Single substitutions and pairs in a nanobody against a phage tail protein

The target is a phage tail protein from Mesorhizobium, possibly one domain of it: MQTFTVELMRDGKAVERAEVQAENAVVAGETWGPVTIPYGEEPDIGEWIRVTHPDGSTTNWFEPAA
The starting binder is a nanobody: DVQLVESGGGLVNPGGSLRLSCAASGRTFSDLIFGWFRQAPGKEREFVVAITRGGVTIDAVSLEGRFTISRDNAKNTVYLQINSLRPEDTAVYYCASRRHDRIRSGSEPADYDYWGQGTLVTVSS

Every structure and every change in binding described here was computed, not measured in a laboratory; residues are numbered sequentially along each chain.

What happens when Ile58Asn puts a polar side chain in the binder's CDR2? Predicted affinity decreases sharply, so the starting design remains the best design so far. Ile58 rests against the target's Glu16 and Trp32. With Asn58 the model finds no reliable placement for the binder, so no new contacts can be read. A likely reason is that a polar amide is a poor replacement for a greasy side chain beside Trp32.

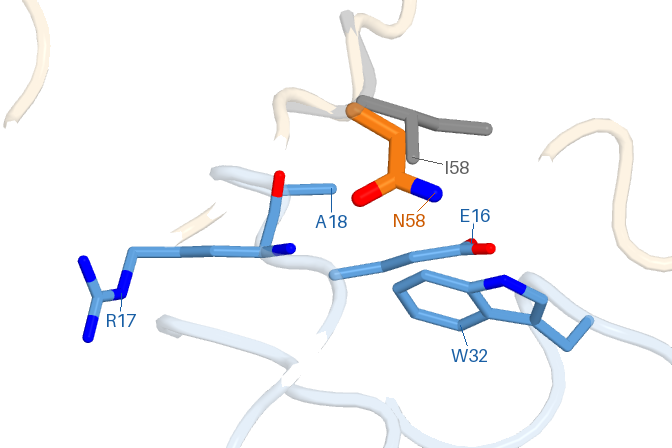
Ile58Asn, with the old side chain in gray, the new one in orange and target residues Glu16, Arg17, Ala18 and Trp32 in blue, the variant laid onto the earlier pose. Only one of the repeated predictions is pictured each time, with dashes for its possible hydrogen bonds; the text counts only contacts that most of the models share.

Does the binder need the long, charged side chain at position 102 of CDR3, or will Arg102Gly do as well? Predicted affinity stays about the same, and the substitution is not carried forward. Arg102 makes no steady contact with the target, and Gly102 only grazes the target's Trp32. With so little contact before or after, a small effect is unsurprising.

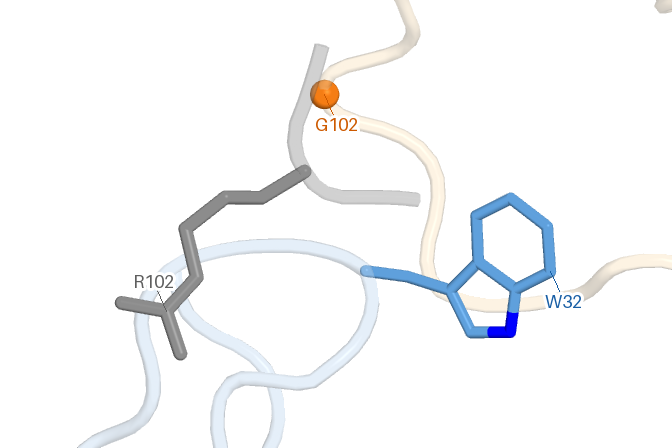
Arg102Gly beside the target's Trp32, with the old binder laid onto the new pose.

Can a small, uncharged side chain stand in for arginine two positions further along CDR3, as in Arg104Val? Predicted affinity decreases sharply, and the starting design is kept. Arg104 lies against the target's Pro64, and its side chain hydrogen-bonds to the backbone of Ala65. The Val104 candidate has no trustworthy modelled pose. Valine's side chain cannot hydrogen-bond, which may be part of the cost.

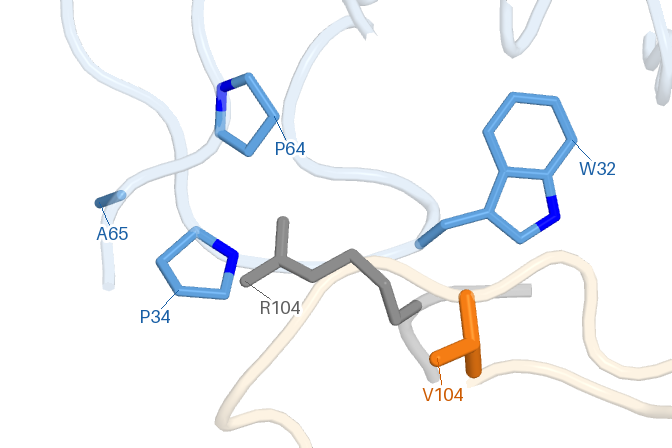
Arg104Val, shown with target residues Trp32, Pro34, Pro64 and Ala65.

What if two neighbors in CDR3 change together, Gly106Ser and Ser107Gln? Predicted affinity is essentially unchanged, so neither is carried forward. Ser106 keeps the backbone hydrogen bond that Gly106 makes to the target's Glu16 and adds one from its side chain. Gln107 keeps its own backbone bond and its packing on Glu16, but loses the side-chain hydrogen bond of Ser107. The binder also shifts, giving up a CDR2 backbone bond to Arg17 while gaining contacts elsewhere. These gains and losses may roughly cancel, and the pair does not show what either substitution does alone.

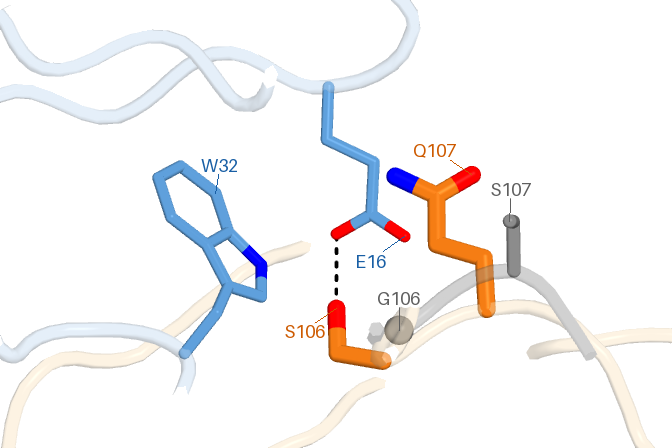
Gly106Ser and Ser107Gln near the target's Glu16 and Trp32.

How does the binder respond when two acidic residues are replaced at once, Asp59Ile in CDR2 and Glu108Arg in CDR3? Predicted affinity increases, and this candidate becomes the best design so far. Ile59 keeps the backbone-to-backbone hydrogen bond to the target's Arg17 and now packs against that residue too. Glu108 had no steady partner, whereas Arg108 forms a salt bridge with the target's Glu47, though it also sits near the like-charged Arg10. The pairing of opposite charges plausibly helps, but the two substitutions came together and cannot be credited separately.

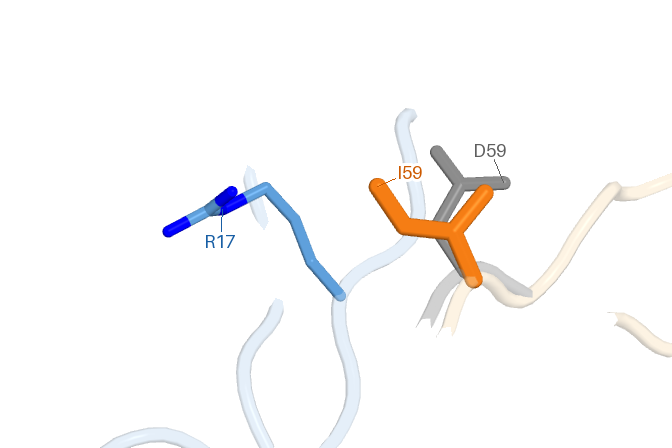
Asp59Ile and the target's Arg17.

With those two substitutions in place, what does one extra methyl group do in CDR3, through Gly106Ala? Predicted affinity increases again, and Ala106 is carried forward. The backbone hydrogen bond from position 106 to the target's Glu16 is the same before and after. Nearby, Ile103 now packs on Trp32, and Arg104 recovers its side-chain bond to the backbone of Ala65. Alanine is less flexible than glycine, which may help to steady the loop, though the contacts alone do not prove it.

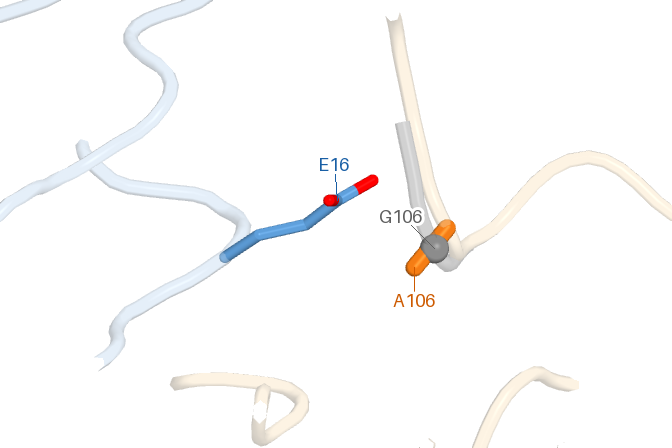
Gly106Ala beside the target's Glu16.

Would an aromatic ring serve better than a branched aliphatic chain at position 103 of CDR3, as in Ile103Phe? Predicted affinity increases sharply, and Phe103 joins the best design so far. Ile103 touches only Trp32 on the target. Phe103 reaches Leu8, Trp32, Gly33, Pro34, Val35, Ile49 and Pro64. Some contacts are lost along the way, including the bond from Arg104 to Ala65's backbone and the one from Ser105 to Glu16. The larger, aromatic side chain probably repays them by covering much more of this mostly nonpolar patch.

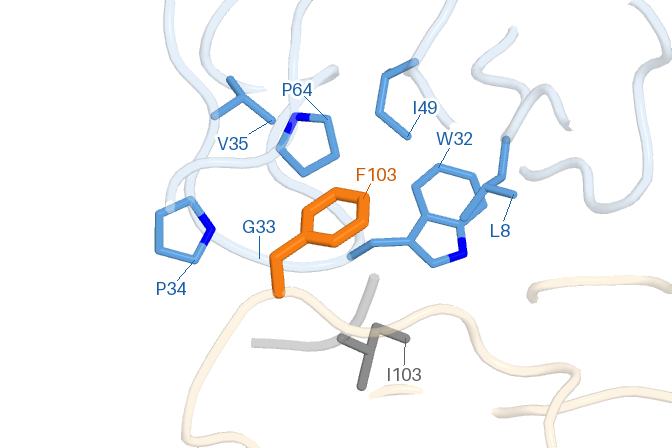
Ile103Phe among target residues Leu8, Trp32, Gly33, Pro34, Val35, Ile49 and Pro64, with the old binder laid onto the new pose.

If one phenylalanine is in place, is there room for another nearby, with Ser105Phe joined by Ser107Lys in CDR3? Predicted affinity decreases sharply, and both are dropped. Phe105 touches more of the target than Ser105 does, adding Glu16, Arg17 and Trp32 to Leu8. Lys107 gains a salt bridge with Glu19 but gives up Ser107's hydrogen bonds to Arg10 and Glu16. The binder shifts, and Ile58 loses its hold on Glu16 and Trp32. That displacement may outweigh the new contacts; the pair leaves open which substitution is to blame.

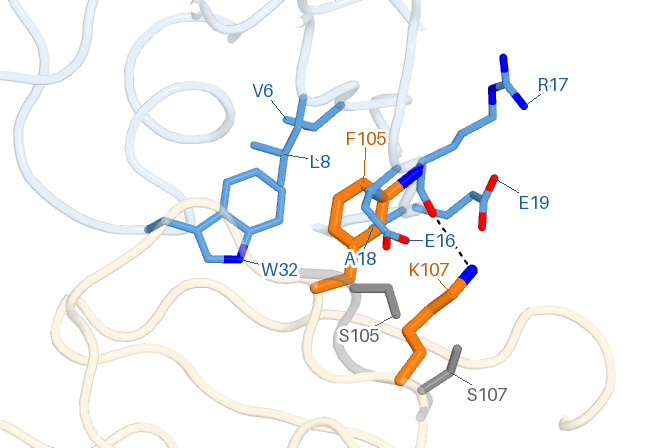
Ser105Phe and Ser107Lys with target residues Val6, Leu8, Glu16, Arg17, Ala18, Glu19 and Trp32, the old binder laid onto the new pose.

Is any greasy side chain good enough at position 58 in CDR2, for instance with Ile58Leu? Predicted affinity decreases sharply, and isoleucine stays. In the best design so far, Ile58 packs on the target's Glu16, Thr31 and Trp32; Leu58 keeps only Trp32. Phe103 also loses its contacts with Leu8, Gly33 and Pro34. Leucine is as nonpolar as isoleucine but branches differently, so the shape of the side chain appears to matter as well as its greasiness.

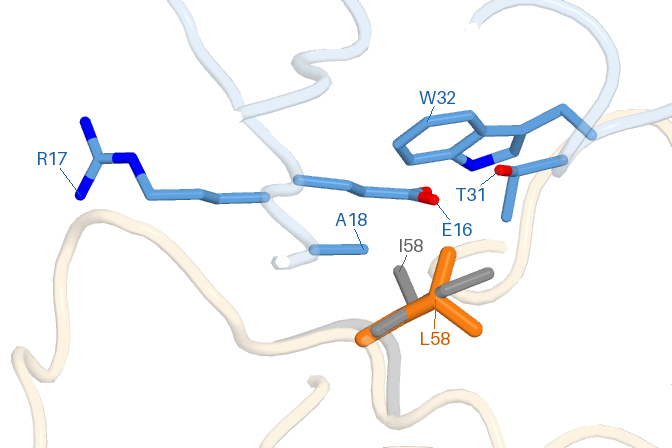
Ile58Leu near target residues Glu16, Arg17, Ala18, Thr31 and Trp32.

Can aromatic rings replace two polar CDR3 side chains, with Arg104Tyr and Ser107His made together? Predicted affinity decreases sharply, and neither is kept. Arg104 has a backbone-to-backbone hydrogen bond with the target's Trp32, while Tyr104 merely brushes that residue. His107 preserves the hydrogen bonds to Arg10 and Glu16 and adds packing on Val15. Even so, Phe103 loses Leu8 and Pro34, and Ile58 loses Thr31. The weakened contacts around the pair may explain the drop, but the two effects cannot be separated.

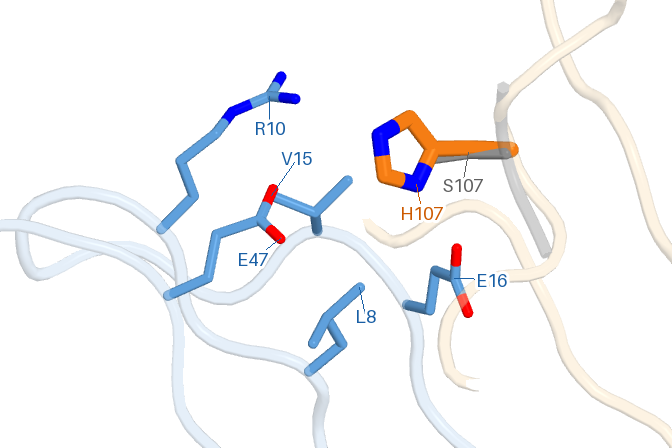
Ser107His with target residues Leu8, Arg10, Val15, Glu16 and Glu47.

Is it the ring at position 103 that counts, or would the aliphatic Phe103Leu be enough? Predicted affinity decreases, and phenylalanine is retained. Leu103 packs only on the target's Trp32, having lost the other six residues that Phe103 touches. Ser105 regains a hydrogen bond to Glu16, but its contact with Leu8 disappears. The smaller side chain, lacking a ring, probably cannot span the same patch.

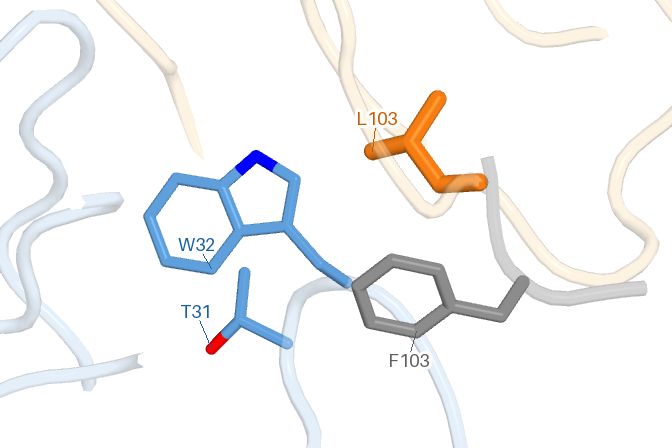
Phe103Leu beside the target's Thr31 and Trp32, with the old binder laid onto the new pose.

What follows from two aliphatic replacements, Ile59Leu in CDR2 and Ser107Val in CDR3? Predicted affinity decreases sharply, and the best design so far stands. Ile59 packs on Arg17 and shares a backbone-to-backbone bond with it, while Ser107 hydrogen-bonds to Arg10 and Glu16. The modelled pose of the double variant is too uncertain to show what replaces these contacts. Valine's side chain cannot hydrogen-bond as serine's does, a possible contributor, but the share of each substitution is unknown.

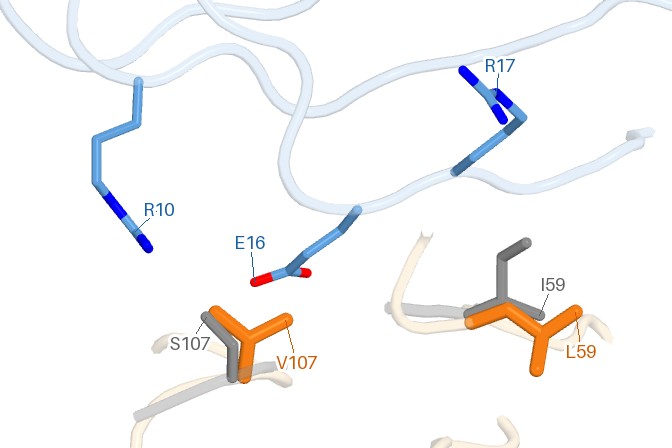
Ile59Leu and Ser107Val with target residues Arg10, Glu16 and Arg17, the variant laid onto the earlier pose.

Does the small side chain at position 105 of CDR3 matter, or can Ser105Gly remove it? Predicted affinity decreases, so serine stays. Ser105 packs on the target's Leu8, whereas Gly105 makes only fleeting contact with Leu8, Glu16 and Trp32. Phe103 also lets go of Leu8 and Gly33, and Ile58 of Thr31. Glycine's added flexibility may loosen the loop that presents Phe103.

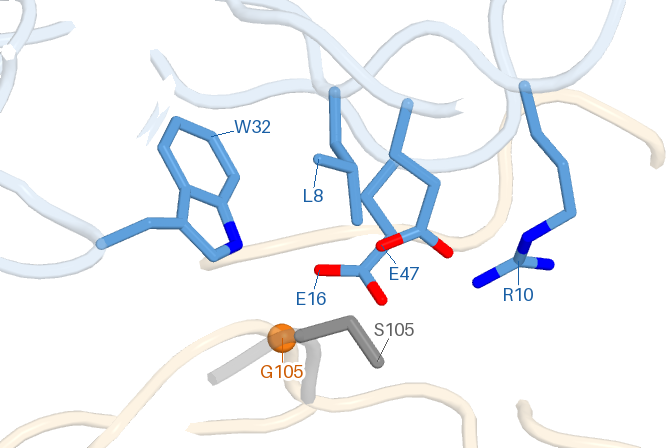
Ser105Gly near target residues Leu8, Arg10, Glu16, Trp32 and Glu47.

And what does a greasier side chain bring to CDR2 in Thr57Ile? Predicted affinity is about level, and the substitution is not carried forward. Both Thr57 and Ile57 do no more than skim the target's Arg17, Ala18 and Glu19. Contacts this slight offer little for a new side chain to improve or spoil.

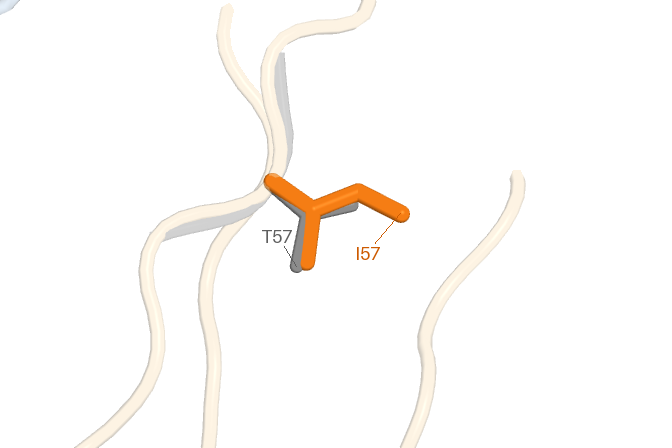
Thr57Ile, where no target residue is close enough to be drawn.

How does position 58 in CDR2 take a negative charge, introduced by Ile58Asp? Predicted affinity decreases sharply, and Ile58 remains. It packs on Glu16, Thr31 and Trp32 of the target, but the Asp58 candidate yields no dependable pose. Placing an acid near the acidic Glu16, in a spot that suits a nonpolar side chain, is probably unfavorable.

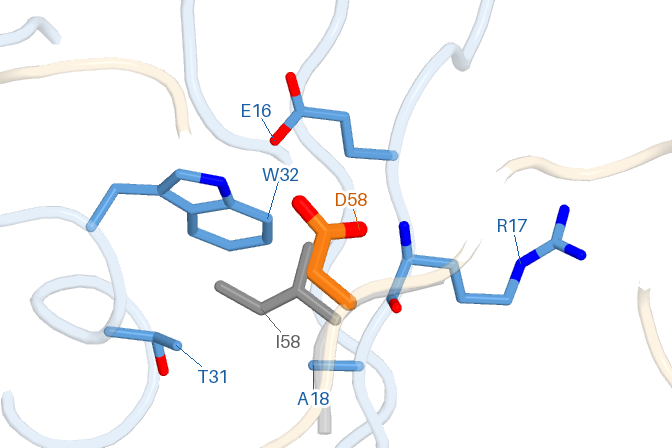
Ile58Asp with target residues Glu16, Arg17, Ala18, Thr31 and Trp32, the variant laid onto the earlier pose.

Is Ser107Lys in CDR3 tolerable on its own, without a change at position 105? Predicted affinity decreases sharply, and serine is kept. Ser107 hydrogen-bonds to the target's Arg10 and Glu16, bonds to Glu16 through its backbone and packs there too. No reliable pose emerges with Lys107. A positive charge near Arg10 may be unwelcome, and this result shows that lysine here is harmful even without Phe105.

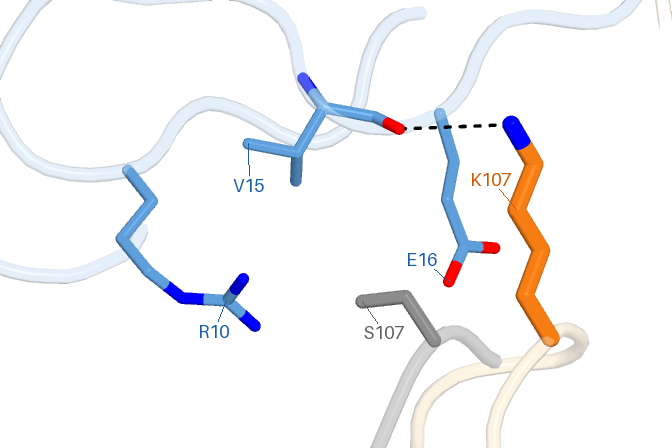
Ser107Lys near target residues Arg10, Val15 and Glu16.

The overall best design therefore carries Asp59Ile, Ile103Phe, Gly106Ala and Glu108Arg, and its predicted affinity is far above that of the start: DVQLVESGGGLVNPGGSLRLSCAASGRTFSDLIFGWFRQAPGKEREFVVAITRGGVTIIAVSLEGRFTISRDNAKNTVYLQINSLRPEDTAVYYCASRRHDRFRSASRPADYDYWGQGTLVTVSS

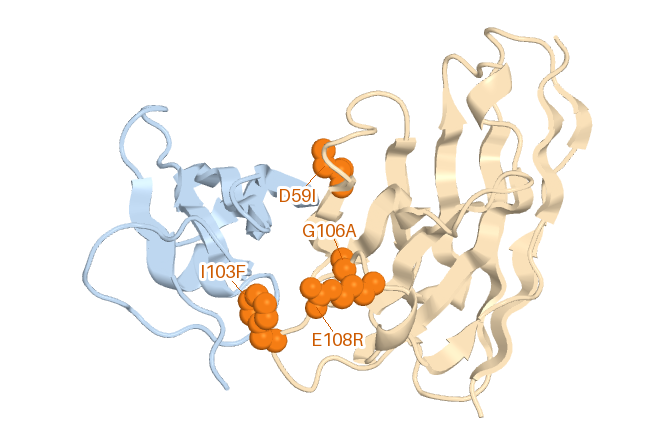
The whole final complex, with the target in pale blue, the binder in pale orange and the side chains that differ from the start as orange spheres.

What, then, does this target want from a binder? The predictions favor a large aromatic side chain at position 103, where phenylalanine covers the patch from Leu8 and Trp32 to Pro64, and isoleucine or leucine reaches far less of it. They also favor isoleucine at 58, against Glu16, Thr31 and Trp32. Asparagine, aspartate and even leucine all do much worse there.

Around Glu16, small CDR3 residues do best. Alanine at 106 improves on glycine, and serine at 105 is better than glycine. Serine at 107 serves both Arg10 and Glu16. Lysine at 107 is best avoided; histidine and valine there appear only in losing pairs, and glutamine only in a neutral one, so their own effects are uncertain. Phenylalanine at 105 is likewise untested alone.

Arginine at 104 is worth keeping, since valine is much worse; tyrosine fared badly too, but only alongside His107. Isoleucine at 59 and arginine at 108, which meet Arg17 and Glu47, are favored as a pair. Val61, in the framework, contacts Ala14 through Arg17 in the final model, but no substitution tests it. Positions 57 and 102 seem forgiving in the single changes tried, although 102 was tested only before Phe103 arrived.